Interviewer: We are discussing a nanobody (VHH) against the ABM domain-containing protein from Venturiales. Both chains are numbered sequentially as shown.

Target, possibly one domain of the full protein: MAETEAVTLIAILSPKPGKKERVIELMKKIVDGVIANEMGALQYEMFEDINTQEICFVEKYADGAAQKLHENTAYFTESIGALVKEDLLSKDYELRFLKTTAGFHVRS

Starting nanobody: QVQLVESGGALVQPGGSLRLSCAASGFDDDPTNQRWYRQAPGKEREWVAGMIVTIGIPSYEDSVKGRFTISRDDARNTVYLQMNSLKPEDTAVYYCNVIYRGQYWGQGTQVTVSS

Here is the predicted structure of the unmutated complex.
């Protein structure tokens, strides 16, 4: 029941000084994997915060099973593993799970 | 319902050691992250250590590297924080945090490092 509902979240990564481009490089590998393999990922966009240089993701999955599958892919675990082993972030990444209350995604 | 209970906080002298525990219950499947935070009086809560469950690789805030070790006992659904070479600056309430389709916090356990 809860796993049949869409899952929307924002992720925020805070690169250490001089590490932003390496973080982007690793995260692009995940993005490429999601594009190629995850039909249940309805939105998966990586952004740079213009002011803070933080890396932000907007993610939407068809359901909880799709989101769980994402966390278990080889490209997710490999790139996140590298991110942790190389000590690229100044603090643990943030995840905010969201529920839509108003608005639209794409104007039609 | 998700519950997190920390234990192990105590008063210790500088250079001493403590092990904190976080017992978790109420999860239907594995959480995404398990973490430790701390909050000193008058300061914001700060991240100390964490582990992404599917990866199992620990990460640490720079000031605690080499002194603190996070570990997990899957059979008991319990997360530990081994704290060695404690300093007065480590004095804080330590909180267990879990990401599981949201964030959950324990009540905290007090660690005091003082002569």
């Amino acid at each position: 029941m809860a796993e049949t509902e869409a899952v929307t979240l924002i992720a925020i990564l805070s690169p250490k000084p001089g590490k932003k481009e390496r973080v982007i490089e690793l995260m692009k590998k995940i993005v490429d994997g999601v594009i190629a393999n995850e039909m249940g990922a309805l939105q998966y966009e990586m952004f740079e915060d213009i002011n803070t240089q933080e890396i932000c993701f907007v993610e939407k999955y068809a359901d909880g099973a799709a989101q769980k599958l994402h966390e278990n892919t080889a490209y997710f675990t490999e790139s996140i593993g590298a991110l942790v082993k190389e000590d690229l972030l100044s603090k643990d990444y943030e995840l905010r799970f969201l529920k839509t209350t108003a608005g639209f995604h794409v104007r039609s | 319902q998700v519950q997190l209970v920390e234990s192990g906080g105590a008063l210790v002298q500088p250079g001493g050691s403590l092990r904190l525990s976080c017992a978790a219950s109420g999860f239907d499947d594995d959480p995404t992250n398990q973490r430790w935070y701390r909050q000193a009086p008058g300061k914001e809560r700060e991240w100390v250590a964490g582990m992404i469950v599917t990866i199992g690789i620990p990460s640490y805030e720079d000031s605690v590297k080499g002194r603190f070790t996070i570990s997990r006992d899957d059979a008991r659904n319990t997360v530990y924080l081994q704290m060695n070479s404690l300093k007065p600056e480590d004095t804080a309430v330590y909180y267990c945090n879990v990401i599981y389709r949201g964030q959950y916090w324990g009540q905290g356990t007090q660690v005091t490092v003082s002569s």

Every structure and verdict here is computed: the outcomes reflect predicted interface quality, and no experiment stands behind them. The first trial makes one substitution in CDR1 of the starting design, R35I. What happens?

Designer: R35I is predicted to impair binding by a large margin, so the starting design remains the parent sequence. The binder's R35 packs on D92 in a target loop, forms a salt bridge with it, and hydrogen-bonds to the backbone of Y93 next door. With isoleucine there, the prediction no longer settles on a pose it can trust. A likely reason is that isoleucine has neither the charge to pair with D92 nor a polar group for the backbone.

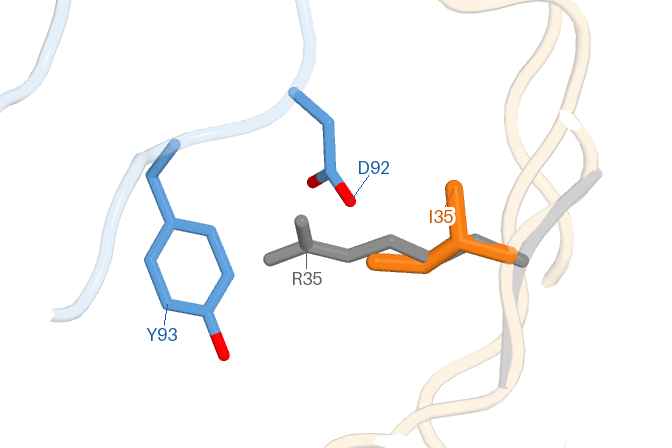
R35I, laid onto the earlier design's pose, with the old side chain in gray, the new one in orange and target residues D92 and Y93 in blue. Only one of the repeated predictions is pictured each time, with dashes for its possible hydrogen bonds; only those that persist from model to model count as bonds in the text.

Interviewer: The second trial moves to CDR3 with Q103N, which shortens the side chain but keeps its amide. How does it fare?

Designer: Binding is predicted to improve, and N103 is carried forward into the parent sequence. Q103 only grazes L95, on a strand of the target, whereas N103 hydrogen-bonds to the L95 backbone. The shorter amide probably suits the space beside that strand better. There is a cost: the binder's R101 loses its salt bridge with the target's E3 in this model, yet the overall verdict still favors the change.

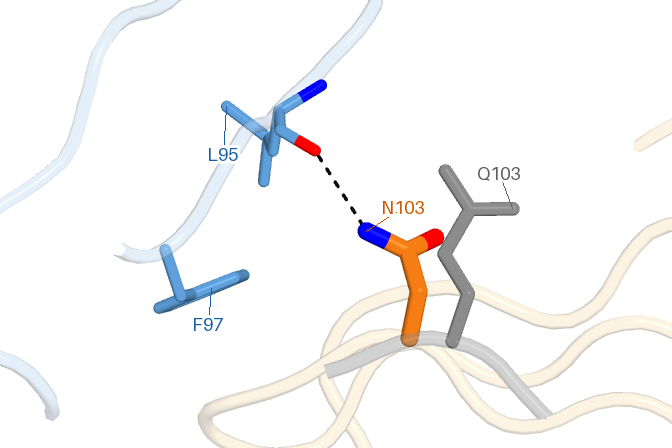
Q103N beside target residues L95 and F97.

Interviewer: Trial three returns to position 35 with R35W, a large aromatic in place of the arginine. What is the verdict?

Designer: The model expects a large loss of binding, and R35 stays. The contacts at stake are the same, namely the salt bridge and packing with D92 and the hydrogen bond to the Y93 backbone. Again no dependable pose emerges, so there are no new contacts to read. Tryptophan has plenty of surface but no positive charge, which probably leaves D92 without its partner.

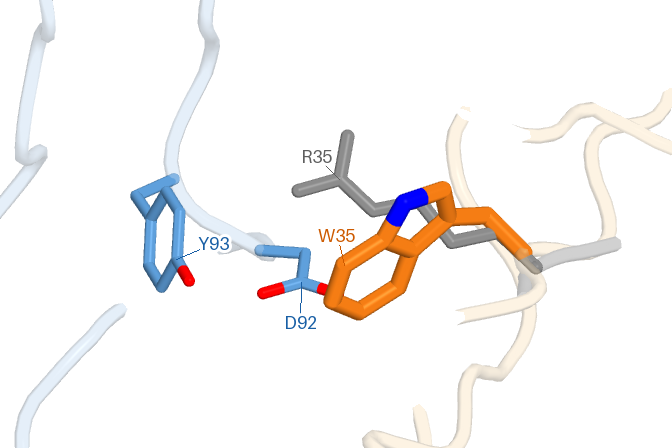
R35W, laid onto the earlier design's pose, near target residues D92 and Y93.

Interviewer: The fourth trial tries a polar side chain at the same place, R35N. Does polarity make a difference?

Designer: Not a useful one, since R35N is also predicted to impair binding severely. The parent sequence is unchanged. Asparagine can hydrogen-bond, but it is much shorter than arginine and carries no charge, so it probably cannot stand in for the pairing with D92. Here too the prediction fails to place the binder with any confidence.

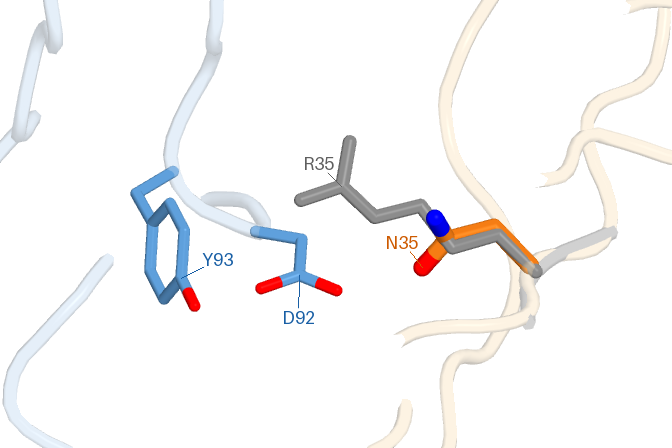
R35N, laid onto the earlier design's pose, near target residues D92 and Y93.

Interviewer: Trial five makes two substitutions together in CDR2, T54I and I57L. How does the pair do?

Designer: The pair is predicted to improve binding, and both substitutions join N103 in the parent sequence. T54 makes only light contact with the target's E71, N72 and T77, while I54 packs on N72 and T77. I57 already packs on V84 and K85, and L57 keeps both and adds G81. All of these target residues lie on helices. More nonpolar contact with that surface is a plausible reason for the gain, but the two changes arrive together, so neither can claim it alone.

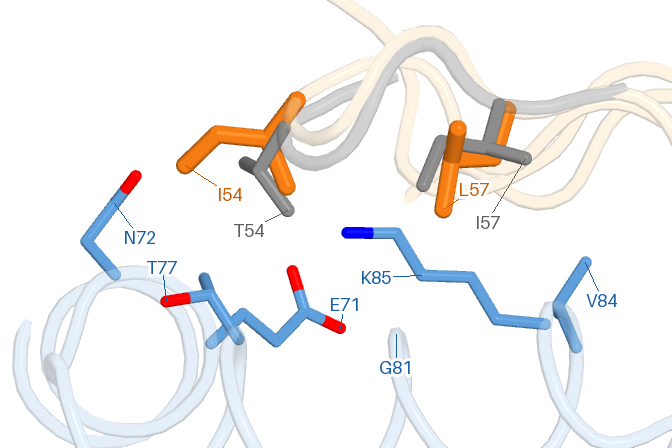
T54I and I57L against target residues E71, N72, T77, G81, V84 and K85.

Interviewer: Next, the sixth trial pairs P58M in CDR2 with G102Y in CDR3. What do the predictions say?

Designer: They say binding is impaired, and by a wide margin, so P58 and G102 are kept. The contacts offer little explanation. M58 touches V84 as lightly as P58 does, and Y102 gets no firmer hold on F97 than G102 has. R101 even gains packing on the target's G64. Two larger side chains come in without securing better contact of their own, and the trial cannot say which one does the harm.

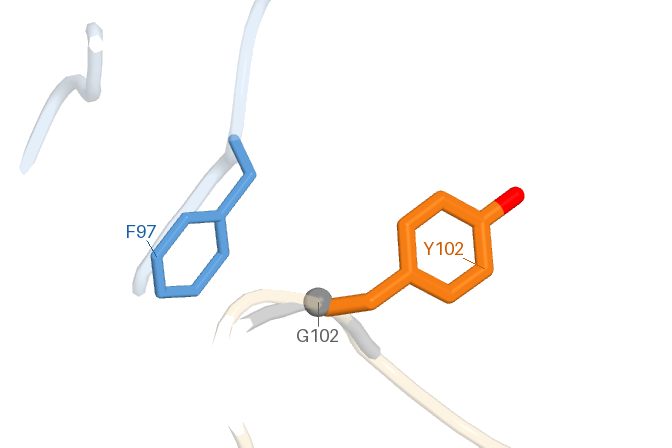
G102Y, one of the two substitutions in this trial, near target residue F97.

Interviewer: Trial seven goes back to position 57, now a leucine, and tests L57Q. What changes?

Designer: L57Q is predicted to impair binding, though not drastically, and L57 stays. The leucine packs on G81, V84 and K85, while the glutamine keeps only the packing on V84. A polar amide is probably a poorer match than a nonpolar side chain for this patch of helix. As the only substitution in the trial, it gives fairly direct support for a hydrophobic residue here.

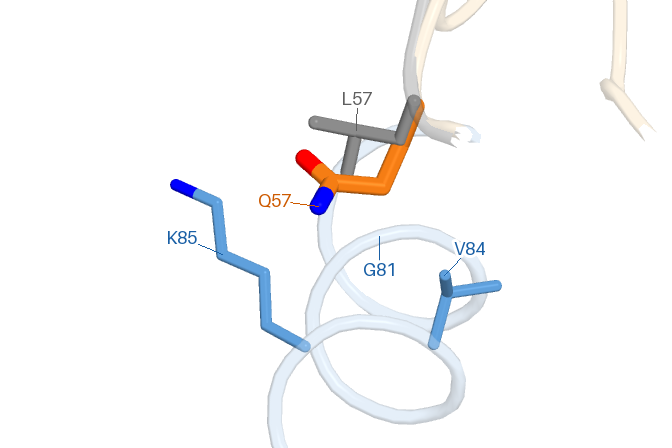
L57Q near target residues G81, V84 and K85.

Interviewer: In the eighth trial, G50Q in CDR2 comes with N103Q in CDR3. How does that combination come out?

Designer: Worse, according to the prediction, so the parent sequence keeps G50 and N103. Q50 does find contacts: it packs on Y93 and L95 and hydrogen-bonds to the L95 backbone. Q103, meanwhile, has no steady contact, and the whole pose shifts. T32 trades its hydrogen bond with E71 for one with Q67, N33 loses its hydrogen bond with Y93, and R35 no longer packs on D92. The new contacts may simply cost too many old ones, but the two substitutions cannot be separated.

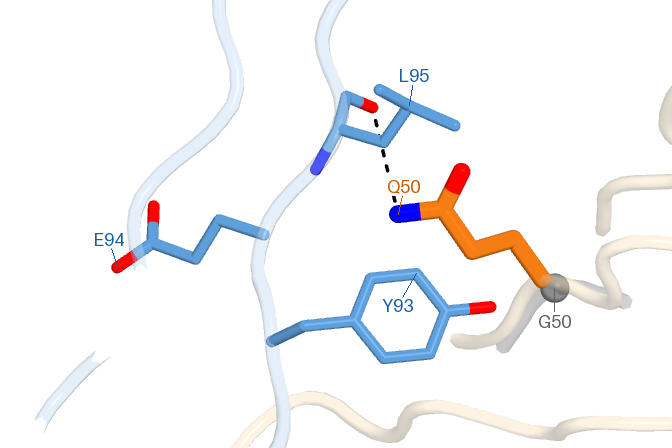
G50Q, with the old binder laid onto the new pose, near target residues Y93, E94 and L95.

Interviewer: Trial nine is a single substitution in CDR1, T32Y. What is the effect?

Designer: A large predicted loss of binding, so T32 remains. T32 packs on E71, on a target helix, and hydrogen-bonds to it. Y32 makes no steady contact with the target at all, and N103 also loses its hydrogen bond to the L95 backbone. The bulky aromatic ring probably fits poorly where a small hydroxyl side chain sat, and nothing replaces the lost bond with E71.

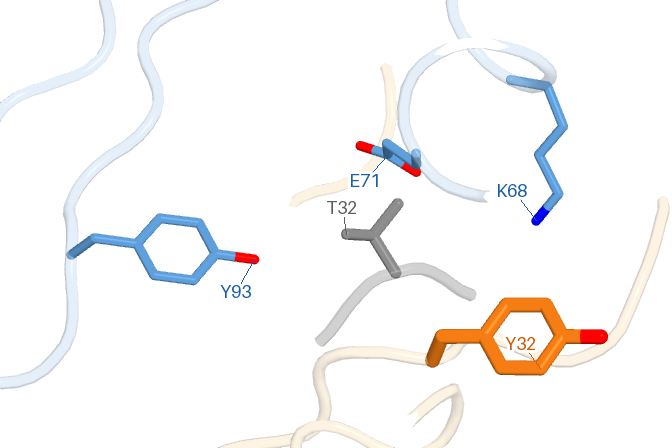
T32Y near target residues K68, E71 and Y93.

Interviewer: The tenth trial puts a long, positively charged side chain at that position, T32R. Does it fare differently from tyrosine?

Designer: Yes: T32R leaves predicted binding about where it was. Without a gain, it isn't carried forward. R32 replaces the hydrogen bond with a salt bridge to E71, and it packs on E71, F76 and L95. Opposite charges explain why arginine can hold on to E71 where tyrosine does not. Why the extra contacts bring no improvement is not clear from the model.

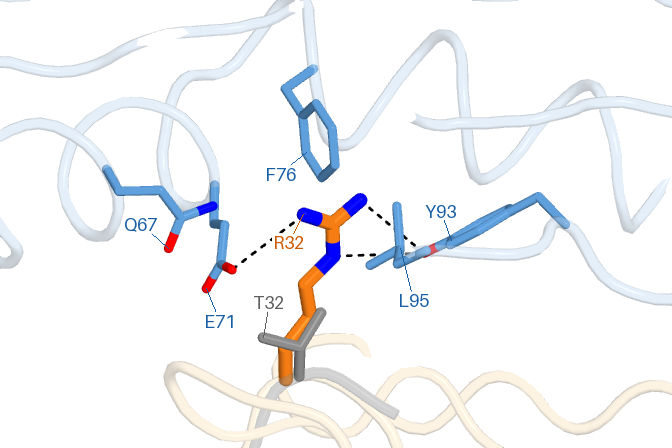
T32R near target residues Q67, E71, F76, Y93 and L95.

Interviewer: Trial eleven tests a nonpolar side chain in CDR3, N103M. What is the result?

Designer: N103M is predicted to impair binding, and N103 is retained. The asparagine's hydrogen bond to the L95 backbone disappears, and M103 merely brushes against L95. Methionine's side chain is flexible and nonpolar, with no amide to offer the strand, which is probably the main loss.

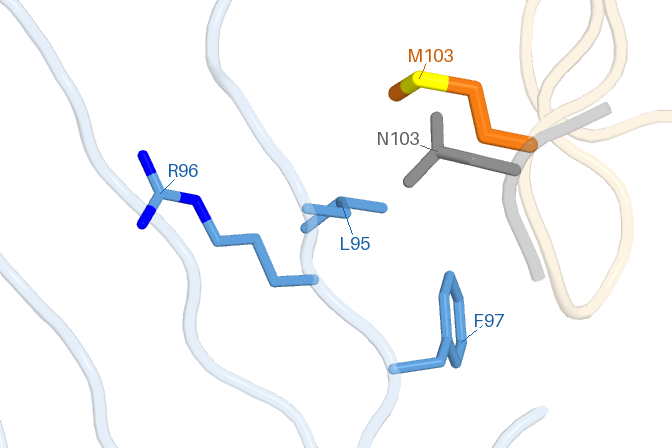
N103M near target residues L95, R96 and F97.

Interviewer: The twelfth trial goes next door to G102E, adding a negative charge to CDR3. How does the model judge it?

Designer: It sees essentially no change in binding, so G102 stays in the parent sequence. G102 has only slight contact with F97, and E102 packs on it. That contact is evidently not worth much in the prediction, perhaps because a charged side chain gains little from lying against an aromatic one.

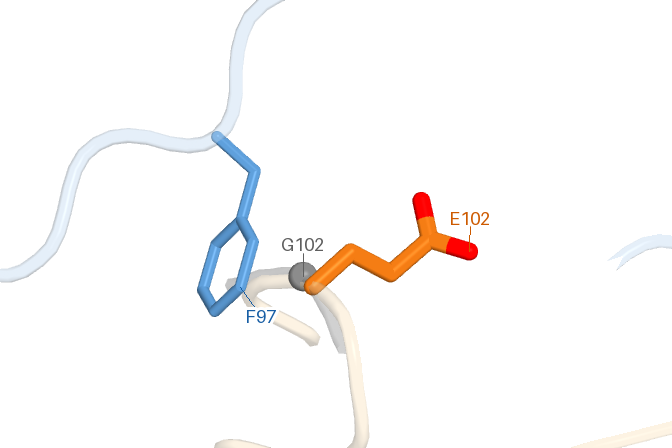
G102E near target residue F97.

Interviewer: Trial thirteen returns to position 32 with its smallest change so far, T32S. What comes of removing one methyl group?

Designer: Binding is predicted to improve, and S32 is carried forward with N103, I54 and L57. Serine keeps the hydrogen bond with E71 but gives up threonine's packing on it. Elsewhere, the binder's framework residue W47 gains a hydrogen bond with D92, while I54 stops packing on T77. The W47 bond may contribute to the gain, but the contacts don't show how so small a change at position 32 would bring it about.

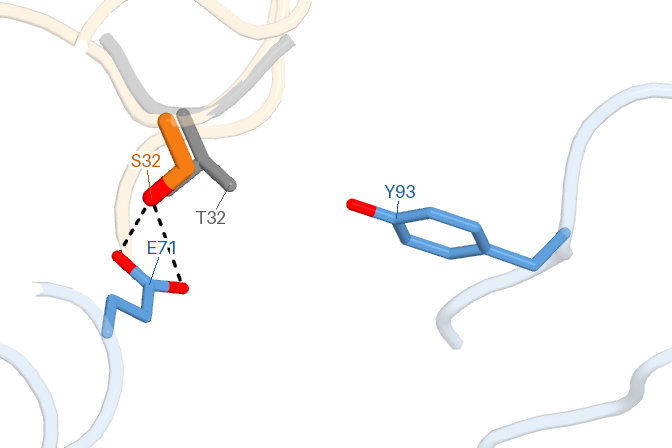
T32S near target residues E71 and Y93.

Interviewer: The fourteenth trial keeps the positive charge at position 35 but changes its shape, with R35K. Is charge enough?

Designer: Apparently not, because R35K is predicted to impair binding greatly, and R35 is kept. The surprise is that K35 retains every contact listed for the arginine: packing on D92, the salt bridge with it, and the hydrogen bond to the Y93 backbone. Around it, W47 loses its hydrogen bond with D92 and I52 its packing on I80, though I54 packs on T77 again. Those shifts look modest beside the size of the drop, so the contacts don't really explain it. What can be said is that the prediction favors arginine itself, not just any positive charge.

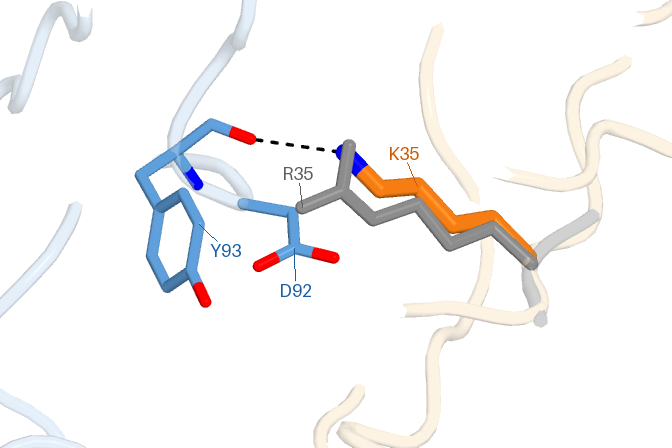
R35K near target residues D92 and Y93.

Interviewer: Trial fifteen tries an aromatic in CDR3, G102F, so that a phenylalanine sits near the target's F97. Do they pair up?

Designer: They don't, and the substitution is predicted to impair binding, so G102 stands. F102 has no steady contact with the target, not even the light touch G102 has on F97. N33 switches its hydrogen bond from Y93 to D92, W47 loses its own with D92, and I99 gains packing on L95. The larger side chain probably disturbs its surroundings without finding a place of its own.

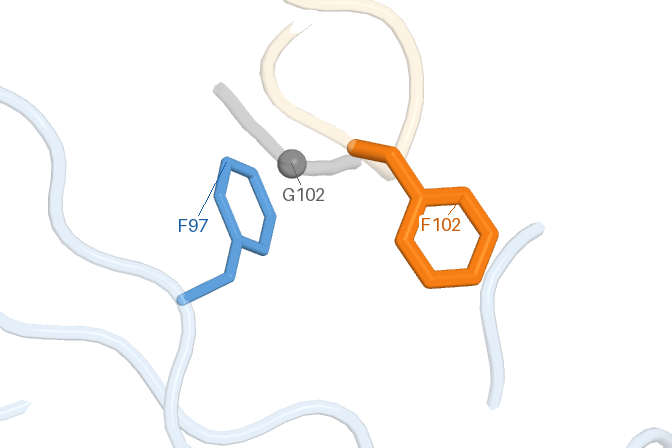
G102F near target residue F97.

Interviewer: In the sixteenth trial, two CDR3 residues change together, R101G and N103R. What does moving the arginine along the loop do?

Designer: It is expected to weaken binding severely, and the parent sequence keeps R101 and N103. In that parent, R101 forms a salt bridge with E3 and packs on G64. G101 has no side chain to do either and only skims F97. R103, for its part, loses the hydrogen bond to the L95 backbone. N33 also loses its hydrogen bond with Y93. Giving up a charge pair and a backbone contact at once is a reasonable explanation, though the share owed to each substitution is unknown.

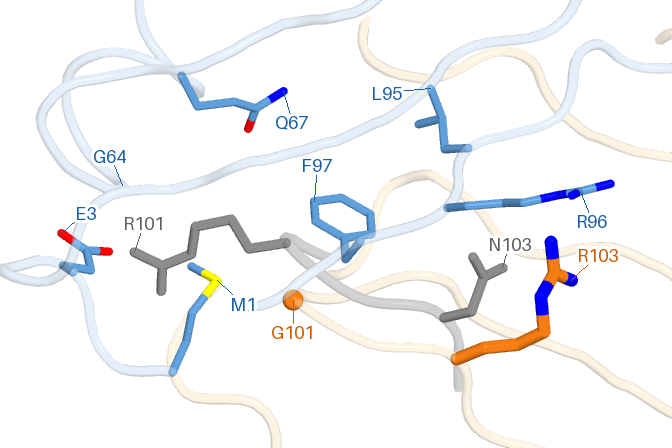
R101G and N103R near target residues M1, E3, G64, Q67, L95, R96 and F97.

Interviewer: Trial seventeen is N103D, nearly the same size as asparagine but negatively charged. Can it take over?

Designer: The prediction says no: binding is impaired, and N103 stays. D103 loses the hydrogen bond to the L95 backbone and has only passing contact with F97. W47 loses its hydrogen bond with D92 as well. Since the two side chains are so alike in size, the change from a neutral amide to a negative charge is the likely cause.

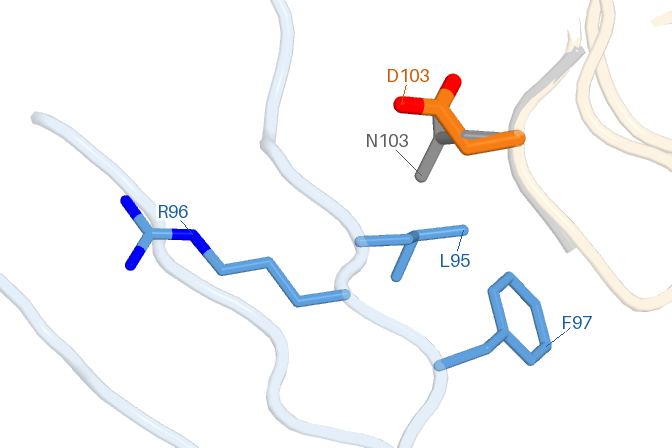
N103D near target residues L95, R96 and F97.

Interviewer: The eighteenth trial pairs S59M in CDR2 with G102L in CDR3, both adding nonpolar bulk. How do they do together?

Designer: The pair is predicted to impair binding, so neither is adopted. That isn't obvious from the local contacts, as M59 packs on V84 and D92 and L102 packs on F97, all firmer than before. I54 and I55 also gain packing, on T77 and I80. Against that, W47 loses its hydrogen bond with D92, L57 its packing on G81, and I52 swaps I80 for Y93. Perhaps the added bulk disturbs contacts that matter more, but the trial doesn't settle which substitution is responsible.

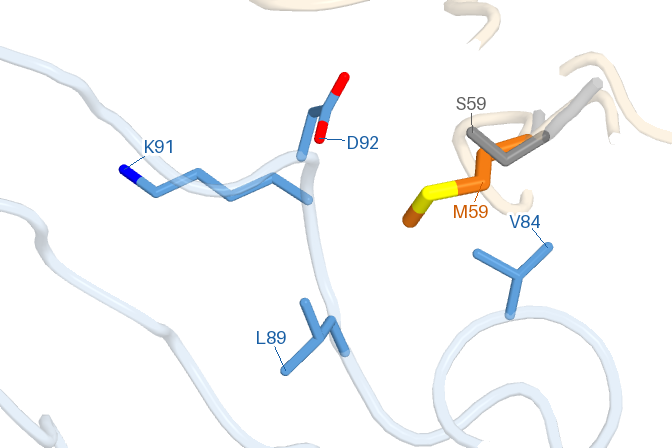
S59M, one of the two substitutions in this trial, near target residues V84, L89, K91 and D92.

Interviewer: Trial nineteen combines I54L in CDR2 with R101S in CDR3. What is the outcome?

Designer: A large predicted loss of binding, leaving the parent sequence as it was. L54 packs on N72 just as I54 does. S101 loses both the salt bridge with E3 and the packing on G64, making a backbone-to-backbone hydrogen bond with E5 instead, and the binder adopts a different pose. The short, uncharged serine cannot pair with E3, which may matter most, but I54L is present too and cannot be cleared.

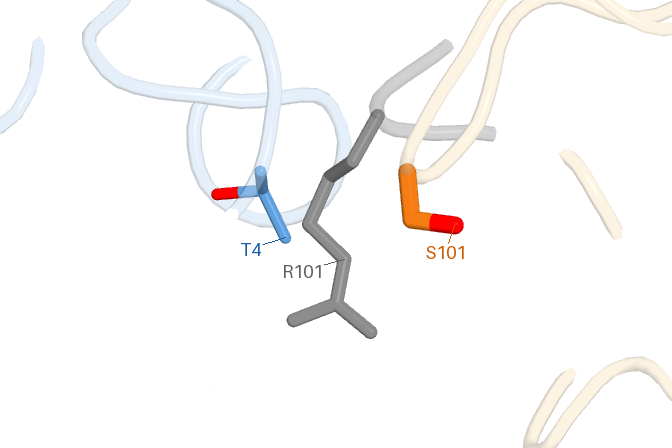
R101S, one of the two substitutions in this trial, with the old binder laid onto the new pose near target residue T4.

Interviewer: So which sequence stands as the overall best?

Designer: The one with T32S, T54I, I57L and Q103N. It is predicted to bind far better than the starting design, though the model is only moderately confident in its interface.

Final nanobody: QVQLVESGGALVQPGGSLRLSCAASGFDDDPSNQRWYRQAPGKEREWVAGMIVIIGLPSYEDSVKGRFTISRDDARNTVYLQMNSLKPEDTAVYYCNVIYRGNYWGQGTQVTVSS

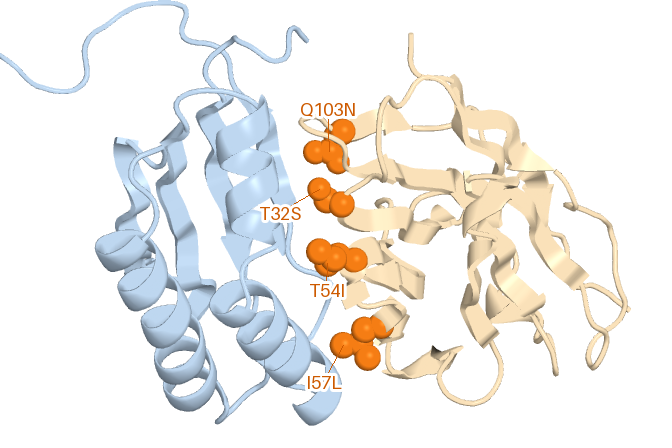
The whole final complex, with the target in pale blue, the binder in pale orange and the side chains that differ from the start as orange spheres.

Interviewer: What, then, does this target want from a binder?

Designer: The predictions favor arginine at position 35 above all, facing D92 and the Y93 backbone. Isoleucine, tryptophan, asparagine and even lysine all cost a great deal there. At position 32 they favor a small hydroxyl side chain that hydrogen-bonds to E71, with serine ahead of threonine. Arginine is tolerated, and tyrosine is best avoided.

Interviewer: And in the other two loops?

Designer: In CDR2, a nonpolar side chain at position 57 suits the helix around G81, V84 and K85, and glutamine is a poorer choice. Isoleucine at 54 looks favorable, but it arrived together with L57, so its own share is unproven. In CDR3, asparagine at 103 is favored for its hydrogen bond to the L95 backbone. Methionine and aspartate both lose that bond, as does arginine in a paired trial. Keeping R101 opposite E3 seems prudent, since both trials that remove it do badly, but each also changes another residue. Its salt bridge even disappears in one model that improves.

Interviewer: What about adding bulk?

Designer: The predictions give little reason to. At position 102, glutamate is neutral and phenylalanine harmful, while tyrosine and leucine appear only in losing pairs, so glycine remains the safe choice. Larger side chains at 50, 58 and 59 also come only in losing pairs, so their separate effects are unknown. Extra contact in one place is no guarantee of a better interface if it disturbs the anchors at D92, E71 and L95.